Designing a minibinder for an acyl carrier protein

The target is an acyl carrier protein from Streptomyces celluloflavus.

Target sequence: MNADARPTDTIHPADTTHPTASIRRIVLDFLEIEDAELTDTGRFREEYNASSLTAIEIQAELEREFRIVLGNEQARRMVNLATTCNVVGEALAEARAPGQTTAAHHGQRASA

Starting binder: MSRRERDLILHLLGNYAAENGRATEDVTAEEVRDYLRERIKPFDPYADLNEVTLDEVREAIEEHEAAQ

This is the structural model for those sequences.
């Protein structure tokens, strides 16, 4: 299906709902393991020896890549690739639904 | 200090400043280190709290400010 083959002229909501390739790449990079070792349910701490710093680094990079904010509750759910994808997907859907552009409310504070 | 640690520190500086309505220039290295420690505790309450030192946090912030 080539619905996305057209040059973009507006925002692409579908791209923000399927971020799994980017998430997988980030997780692999910080865990420093081979692609074949990472399964959807392999636990970062117990199976790949992720340190507490590594877990926070993955969270921070996901926040930067996807322009989302992840709290401690969401971070606790990010124990493997599958749950991480779910958390990021939920956060992306949340960010998109409240507002598609933020420029209108950003910084004209004194101009009322 | 590793590149990954520096990037994490600077990310946390930005998050902390935004959460508290402050400019990043006004946030101290001690505040960022304490913020990092609060982020670590849920994963490992017995972790070595000196994994990222105050001097490393200060160095990362100073390098960032010098580059701006």

All structures and binding outcomes here are computed predictions, with no measured affinities behind them.

The first mutant is E5→Q, in the binder's first helix, where the glutamate only grazes target L53 and E57. Judged against the template, meaning the best design so far, the predicted effect on binding is neutral. Glutamine still brushes E57, so the charge seems unimportant at this peripheral site.

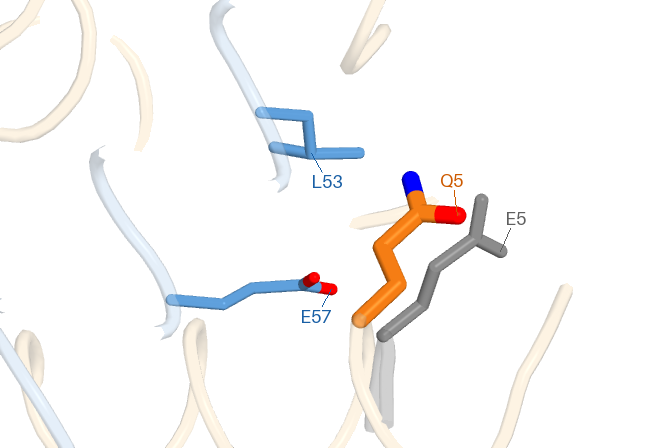
E5→Q beside target L53 and E57, with the old side chain gray, the new one orange and target residues blue. Throughout, dashed lines are the polar contacts of just the one model drawn; the text counts only contacts that most of the models share.

In the second helix, F43→E replaces a ring that rests on target A55, I56 and A75. Carrying it, the binder is predicted to be weaker than the template. The model cannot place it reliably, plausibly because a short, charged side chain covers this nonpolar patch poorly.

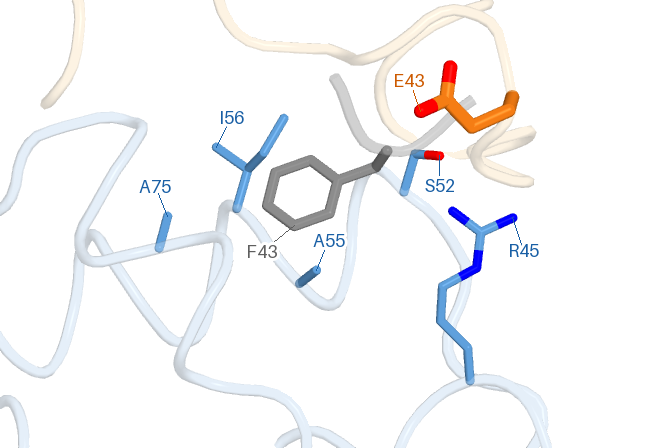
F43→E, overlaid on the earlier pose, with target A55, I56 and A75.

F43→R gives up the same ring contacts for a different side chain, and produces equivalent predicted binding. Arginine lies across all three target residues and hydrogen-bonds to Q59 and the backbones of A55 and A75, while binder L36 meets I56. Its long carbon stem and polar tip apparently compensate for the ring. The template keeps F43.

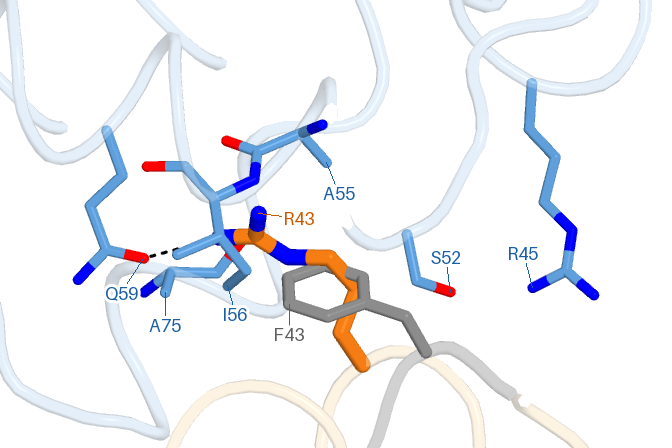
F43→R with target A55, I56, Q59 and A75.

Next comes E51→A, at a binder loop residue that leans on target L53. The computed outcome is no real change. Alanine hardly reaches L53, and binder H11 adds packing against target E63. The glutamate's contact looks dispensable.

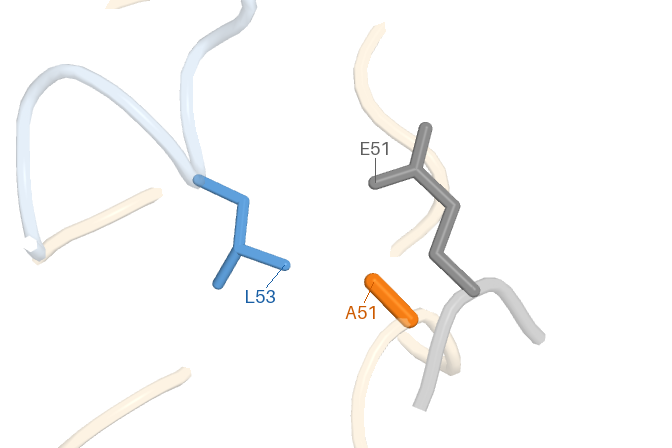
E51→A next to target L53.

E5→F returns to the glutamate skimming target L53 and E57. Mutant and template come out about level in the prediction. The ring settles on L53 and binder L36 reaches target I56, but binder E51 loses L53, so the gains and the loss may cancel.

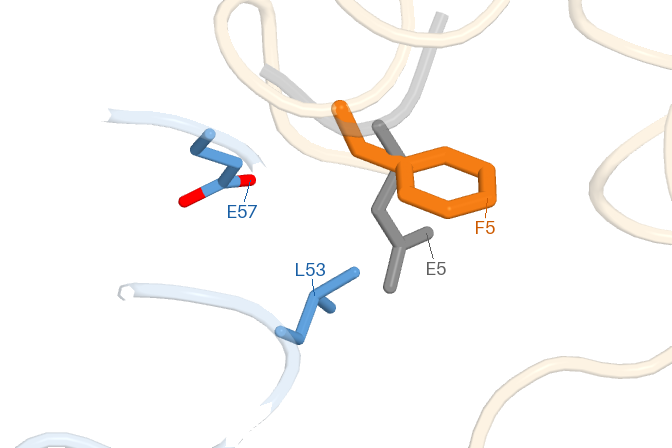
E5→F with target L53 and E57.

R4→I alters a first-helix arginine that forms salt bridges with target E32 and E57, packs against F30 and E57, and hydrogen-bonds to the F30 backbone. The predicted effect is a reduction in binding. No dependable pose emerges. Isoleucine offers neither charge nor a side-chain hydrogen bond, which probably leaves this acidic patch without a partner.

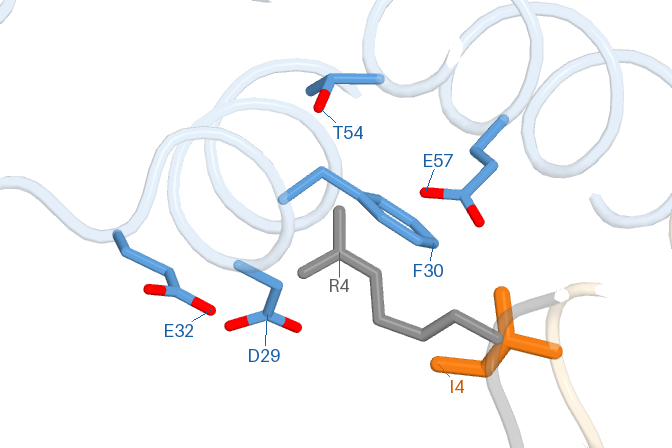
R4→I near target F30, E32 and E57.

With I40→V, which shortens a second-helix residue touching target I56, the binder probably binds no differently from the template. Valine still reaches I56, so the extra carbon seems unnecessary.

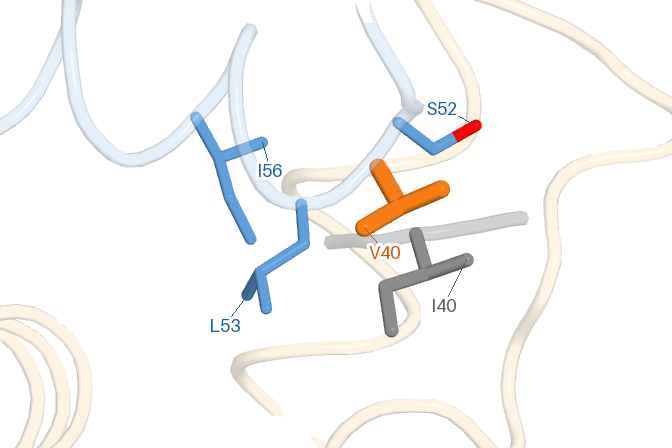
I40→V near target S52, L53 and I56.

Its neighbor R39 also lies against target I56. The swap R39→N produces much looser predicted binding, with no trustworthy placement on the target. Asparagine may be too short to reach, and it lacks a positive charge to complement this acidic protein. None of the swaps so far is carried forward.

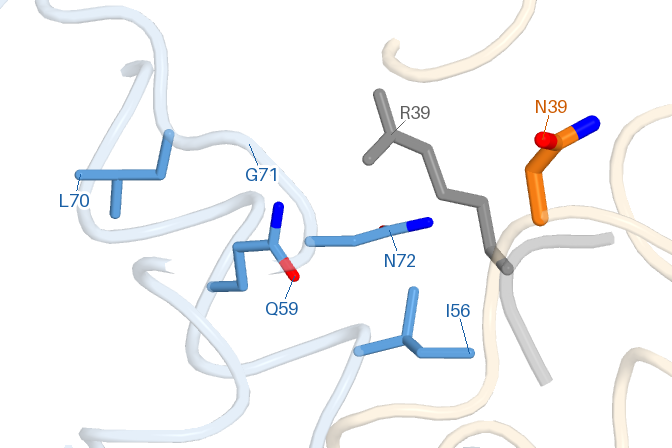
R39→N, overlaid on the earlier pose, with target I56, Q59 and L70.

Now P42→A changes a second-helix proline that sits against target N72 and R76. The computed outcome is a large improvement, and this mutant becomes the template. Alanine keeps the N72 contact, and its backbone hydrogen-bonds to R76, although binder I40 and F43 lose packing on target I56. Proline restricts the backbone, so removing it may let the end of the helix seat more comfortably.

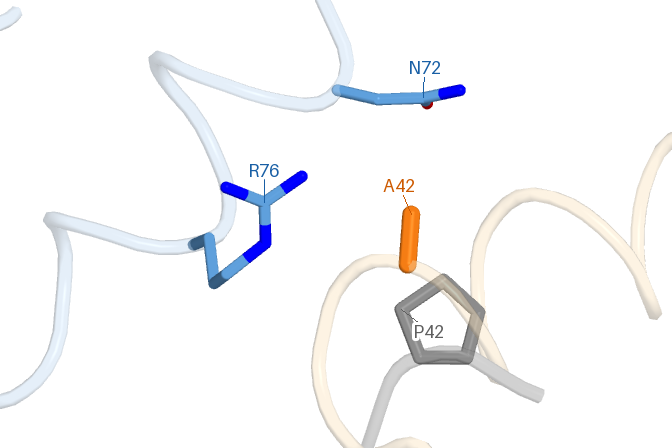
P42→A with target N72 and R76.

A23→R falls in a binder loop with no lasting target contact. The prediction rates it about equal to the template. Arginine finds no partner either, which likely explains the indifference, and A23 stays.

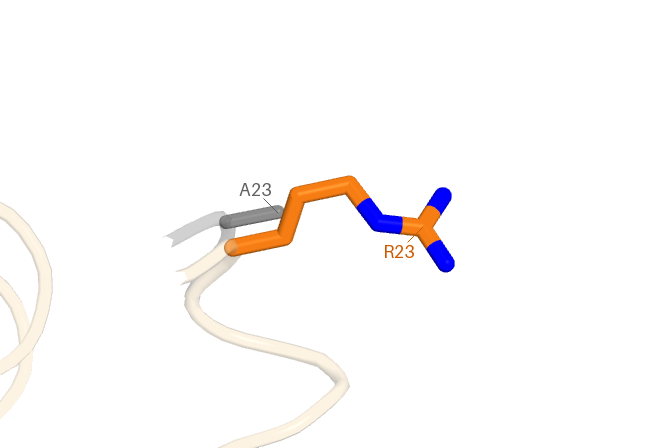
A23→R, with no target residue near enough to draw.

N15→Q/R39→K/I40→A touches both helices. In the present template, N15 hydrogen-bonds to target E63, R39 forms a salt bridge with E63 and a hydrogen bond to the L70 backbone, and I40 grazes S52 and I56. The predicted effect is an improvement, and all three swaps enter the template.

Q15 keeps the E63 bond, K39 lies on I56, and A40 remains marginal. Elsewhere in the binder, H11 packs against target E63, L36 meets I56 and the F43 backbone bonds to R45, while D44 loses a hydrogen bond to S52. The interface may simply fit better as a whole, and no single swap can take the credit.

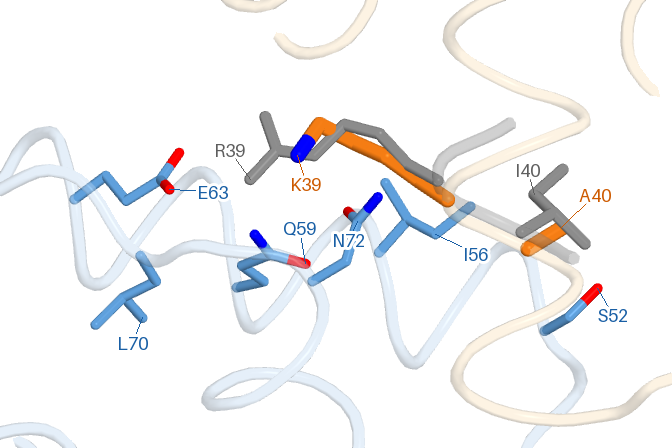
R39→K and I40→A with target S52, I56, E63 and L70.

K41→G removes a second-helix side chain that has no steady contact with the target. Carrying it, the binder is predicted to be weaker, so K41 stays. Glycine makes no contact either, and binder L36 slips off target I56. The likely cause is indirect, since glycine's flexibility tends to destabilize helices.

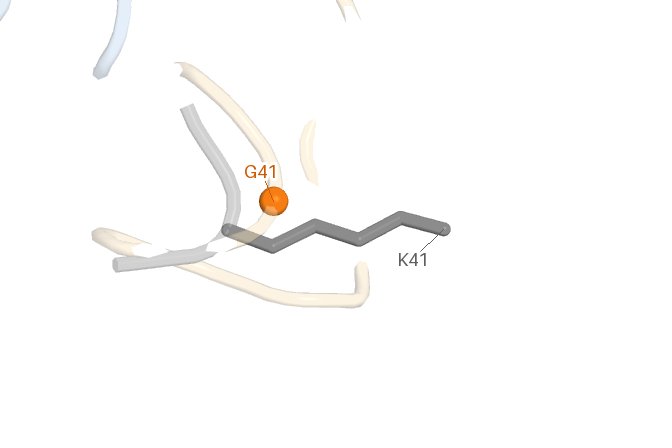
K41→G, with no target residue in drawing range.

In L8→M/H11→M/K39→Y, the outgoing leucine packs against target I56 and E57, the histidine against A60, E63 and R64 with a hydrogen bond to E63, and the lysine against I56. The combination produces far looser predicted binding and is dropped. Its position on the target is uncertain. Losing the histidine's bond or crowding in a tyrosine could each hurt, but the three effects cannot be separated.

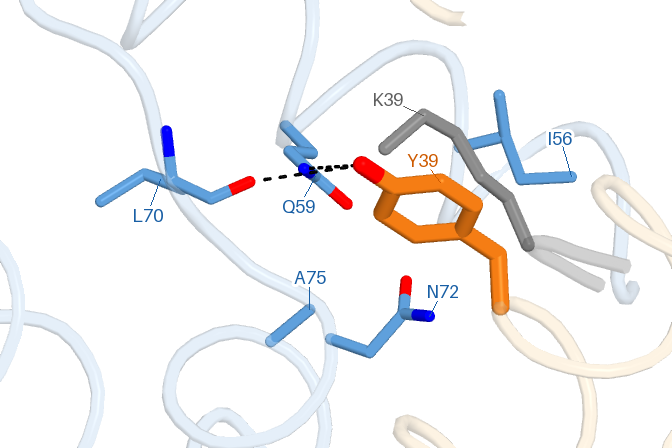
K39→Y near target I56, Q59 and L70.

D44→E lengthens a binder loop residue that nestles against target R45 in a salt bridge. The computed outcome is a decline, and D44 stays. Glutamate only brushes R45 and S52. The binder's E38 backbone gains a bond to target N72, but K39 leaves I56 and the F43 backbone loses its bond to R45. With the charge unchanged, the extra length probably spoils the geometry.

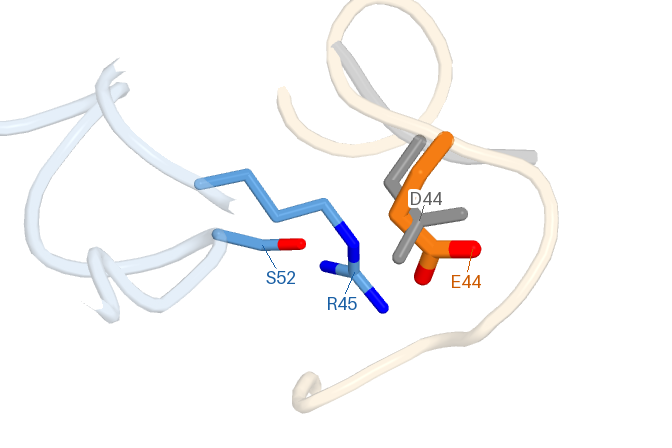
D44→E near target R45 and S52, with the old binder overlaid on the new pose.

A42→E/P45→Y/V52→L replaces binder A42, which by now just skims target N72 and R76, and two loop residues: P45, which grazes target R45, and V52, which rests on target L53. The mutant falls far below the template in the prediction and is set aside. No reliable pose is found. All three side chains grow, so crowding is possible, but none can be singled out.

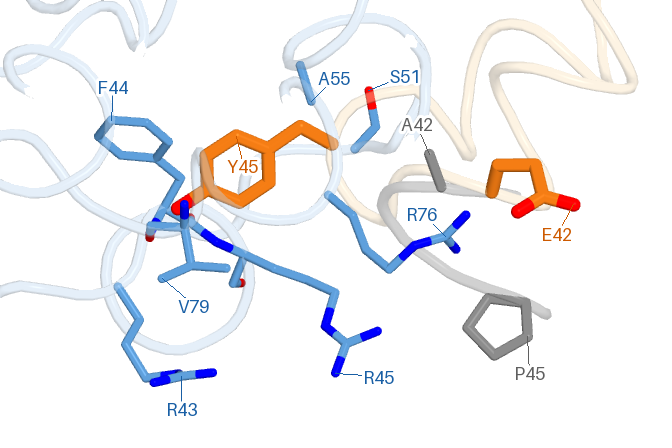
P45→Y and A42→E, overlaid on the earlier pose, with target R45, S51 and R76.

F43→Y adds a hydroxyl to the ring that now covers target S52, A55, I56 and A75, at a residue whose backbone bonds to R45. The predicted effect is an improvement, giving a new template. Tyrosine keeps all these contacts except S52 and adds a hydrogen bond to Q59, although binder H11, K39 and E51 lose packing on target E63, I56 and L53, respectively. Arginine also reached Q59 and only tied on an earlier template, so the advantage may lie in combining that bond with a ring.

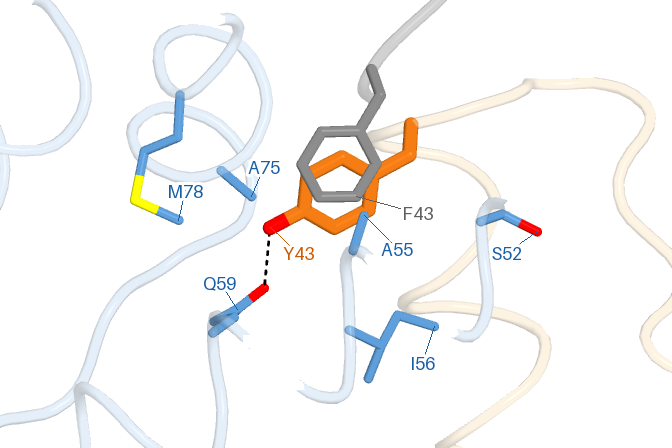
F43→Y with target A55, I56, Q59 and A75.

With L49→A, which trims a binder loop leucine lying on target L53, the binder is predicted to be weaker than the template. Alanine has no lasting contact, and the return of binder K39 to target I56 does not make up for it. This nonpolar contact seems worth having, and L49 stays.

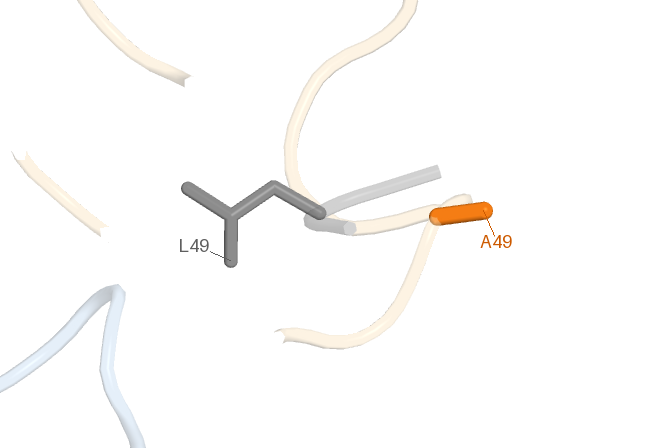
L49→A, with the old binder overlaid on the new pose and no target residue close enough to draw.

D44→E is now made on the template containing Y43, where the aspartate still packs and pairs with target R45. It produces much looser predicted binding and is again dropped. Glutamate holds no steady contact, while the binder's E38 backbone bonds to target N72 and Y46 leans on R45 and S51. Two templates thus suggest that the salt bridge needs the shorter acid.

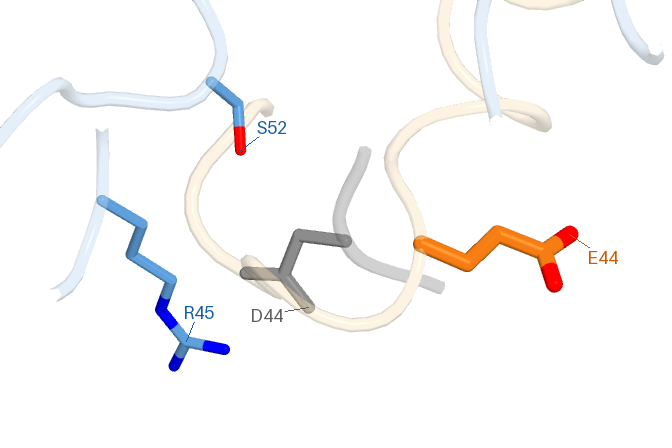
D44→E with target R45 and S52.

L12→F enlarges a first-helix residue with no consistent target contact. The computed outcome is an improvement, and the swap is kept. The ring reaches target Q59 and A60, while binder Y43 adds target M78, L49 adds I56 and E51 regains L53. The larger side chain probably fills space that leucine left open.

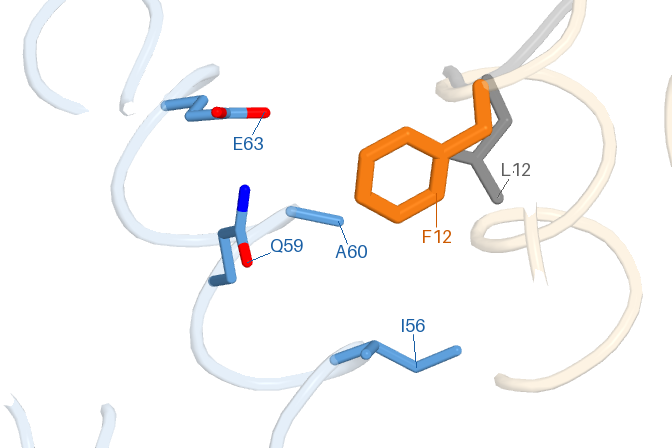
L12→F with target I56, Q59, A60 and E63.

This mutant is the best design overall. It carries L12→F/N15→Q/R39→K/I40→A/P42→A/F43→Y, has a confidently modelled interface, and is predicted to bind far better than the starting binder.

Final binder: MSRRERDLILHFLGQYAAENGRATEDVTAEEVRDYLREKAKAYDPYADLNEVTLDEVREAIEEHEAAQ

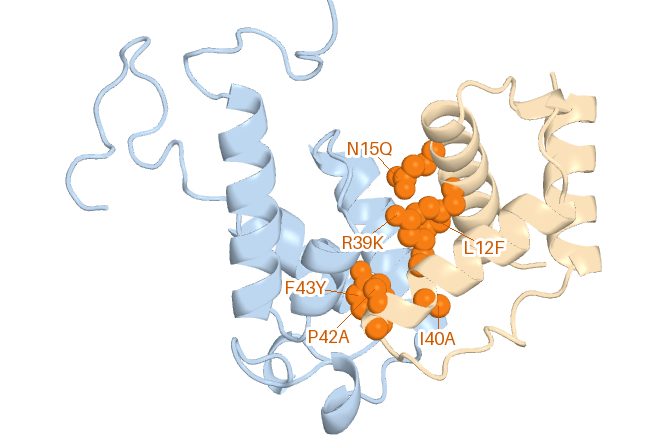
The final complex, with the target pale blue, the binder pale orange and side chains that differ from the start as orange spheres.

The predictions favor a binder that covers the target's nonpolar surface and secures it with polar contacts. Binder position 43 does best with tyrosine, spanning target A55, I56, A75 and M78 and bonding to Q59. A ring at 12 covers Q59 and A60, leucine at 49 covers L53 and I56, and L8, never changed alone, lies on I56 and E57. Around these, the models favor arginine at 4 for target F30 and E32, and aspartate at 44 for R45. H11 and Q15 supply hydrogen bonds to E63, though neither was tested in isolation.

Alanine is preferred to proline at binder position 42, and a long, basic side chain appears to suit 39, while 5, 23, 40 and 51 tolerate the swaps tried. The predictions argue against isoleucine at 4, asparagine at 39, glycine at 41, glutamate at 43 or 44, and alanine at 49.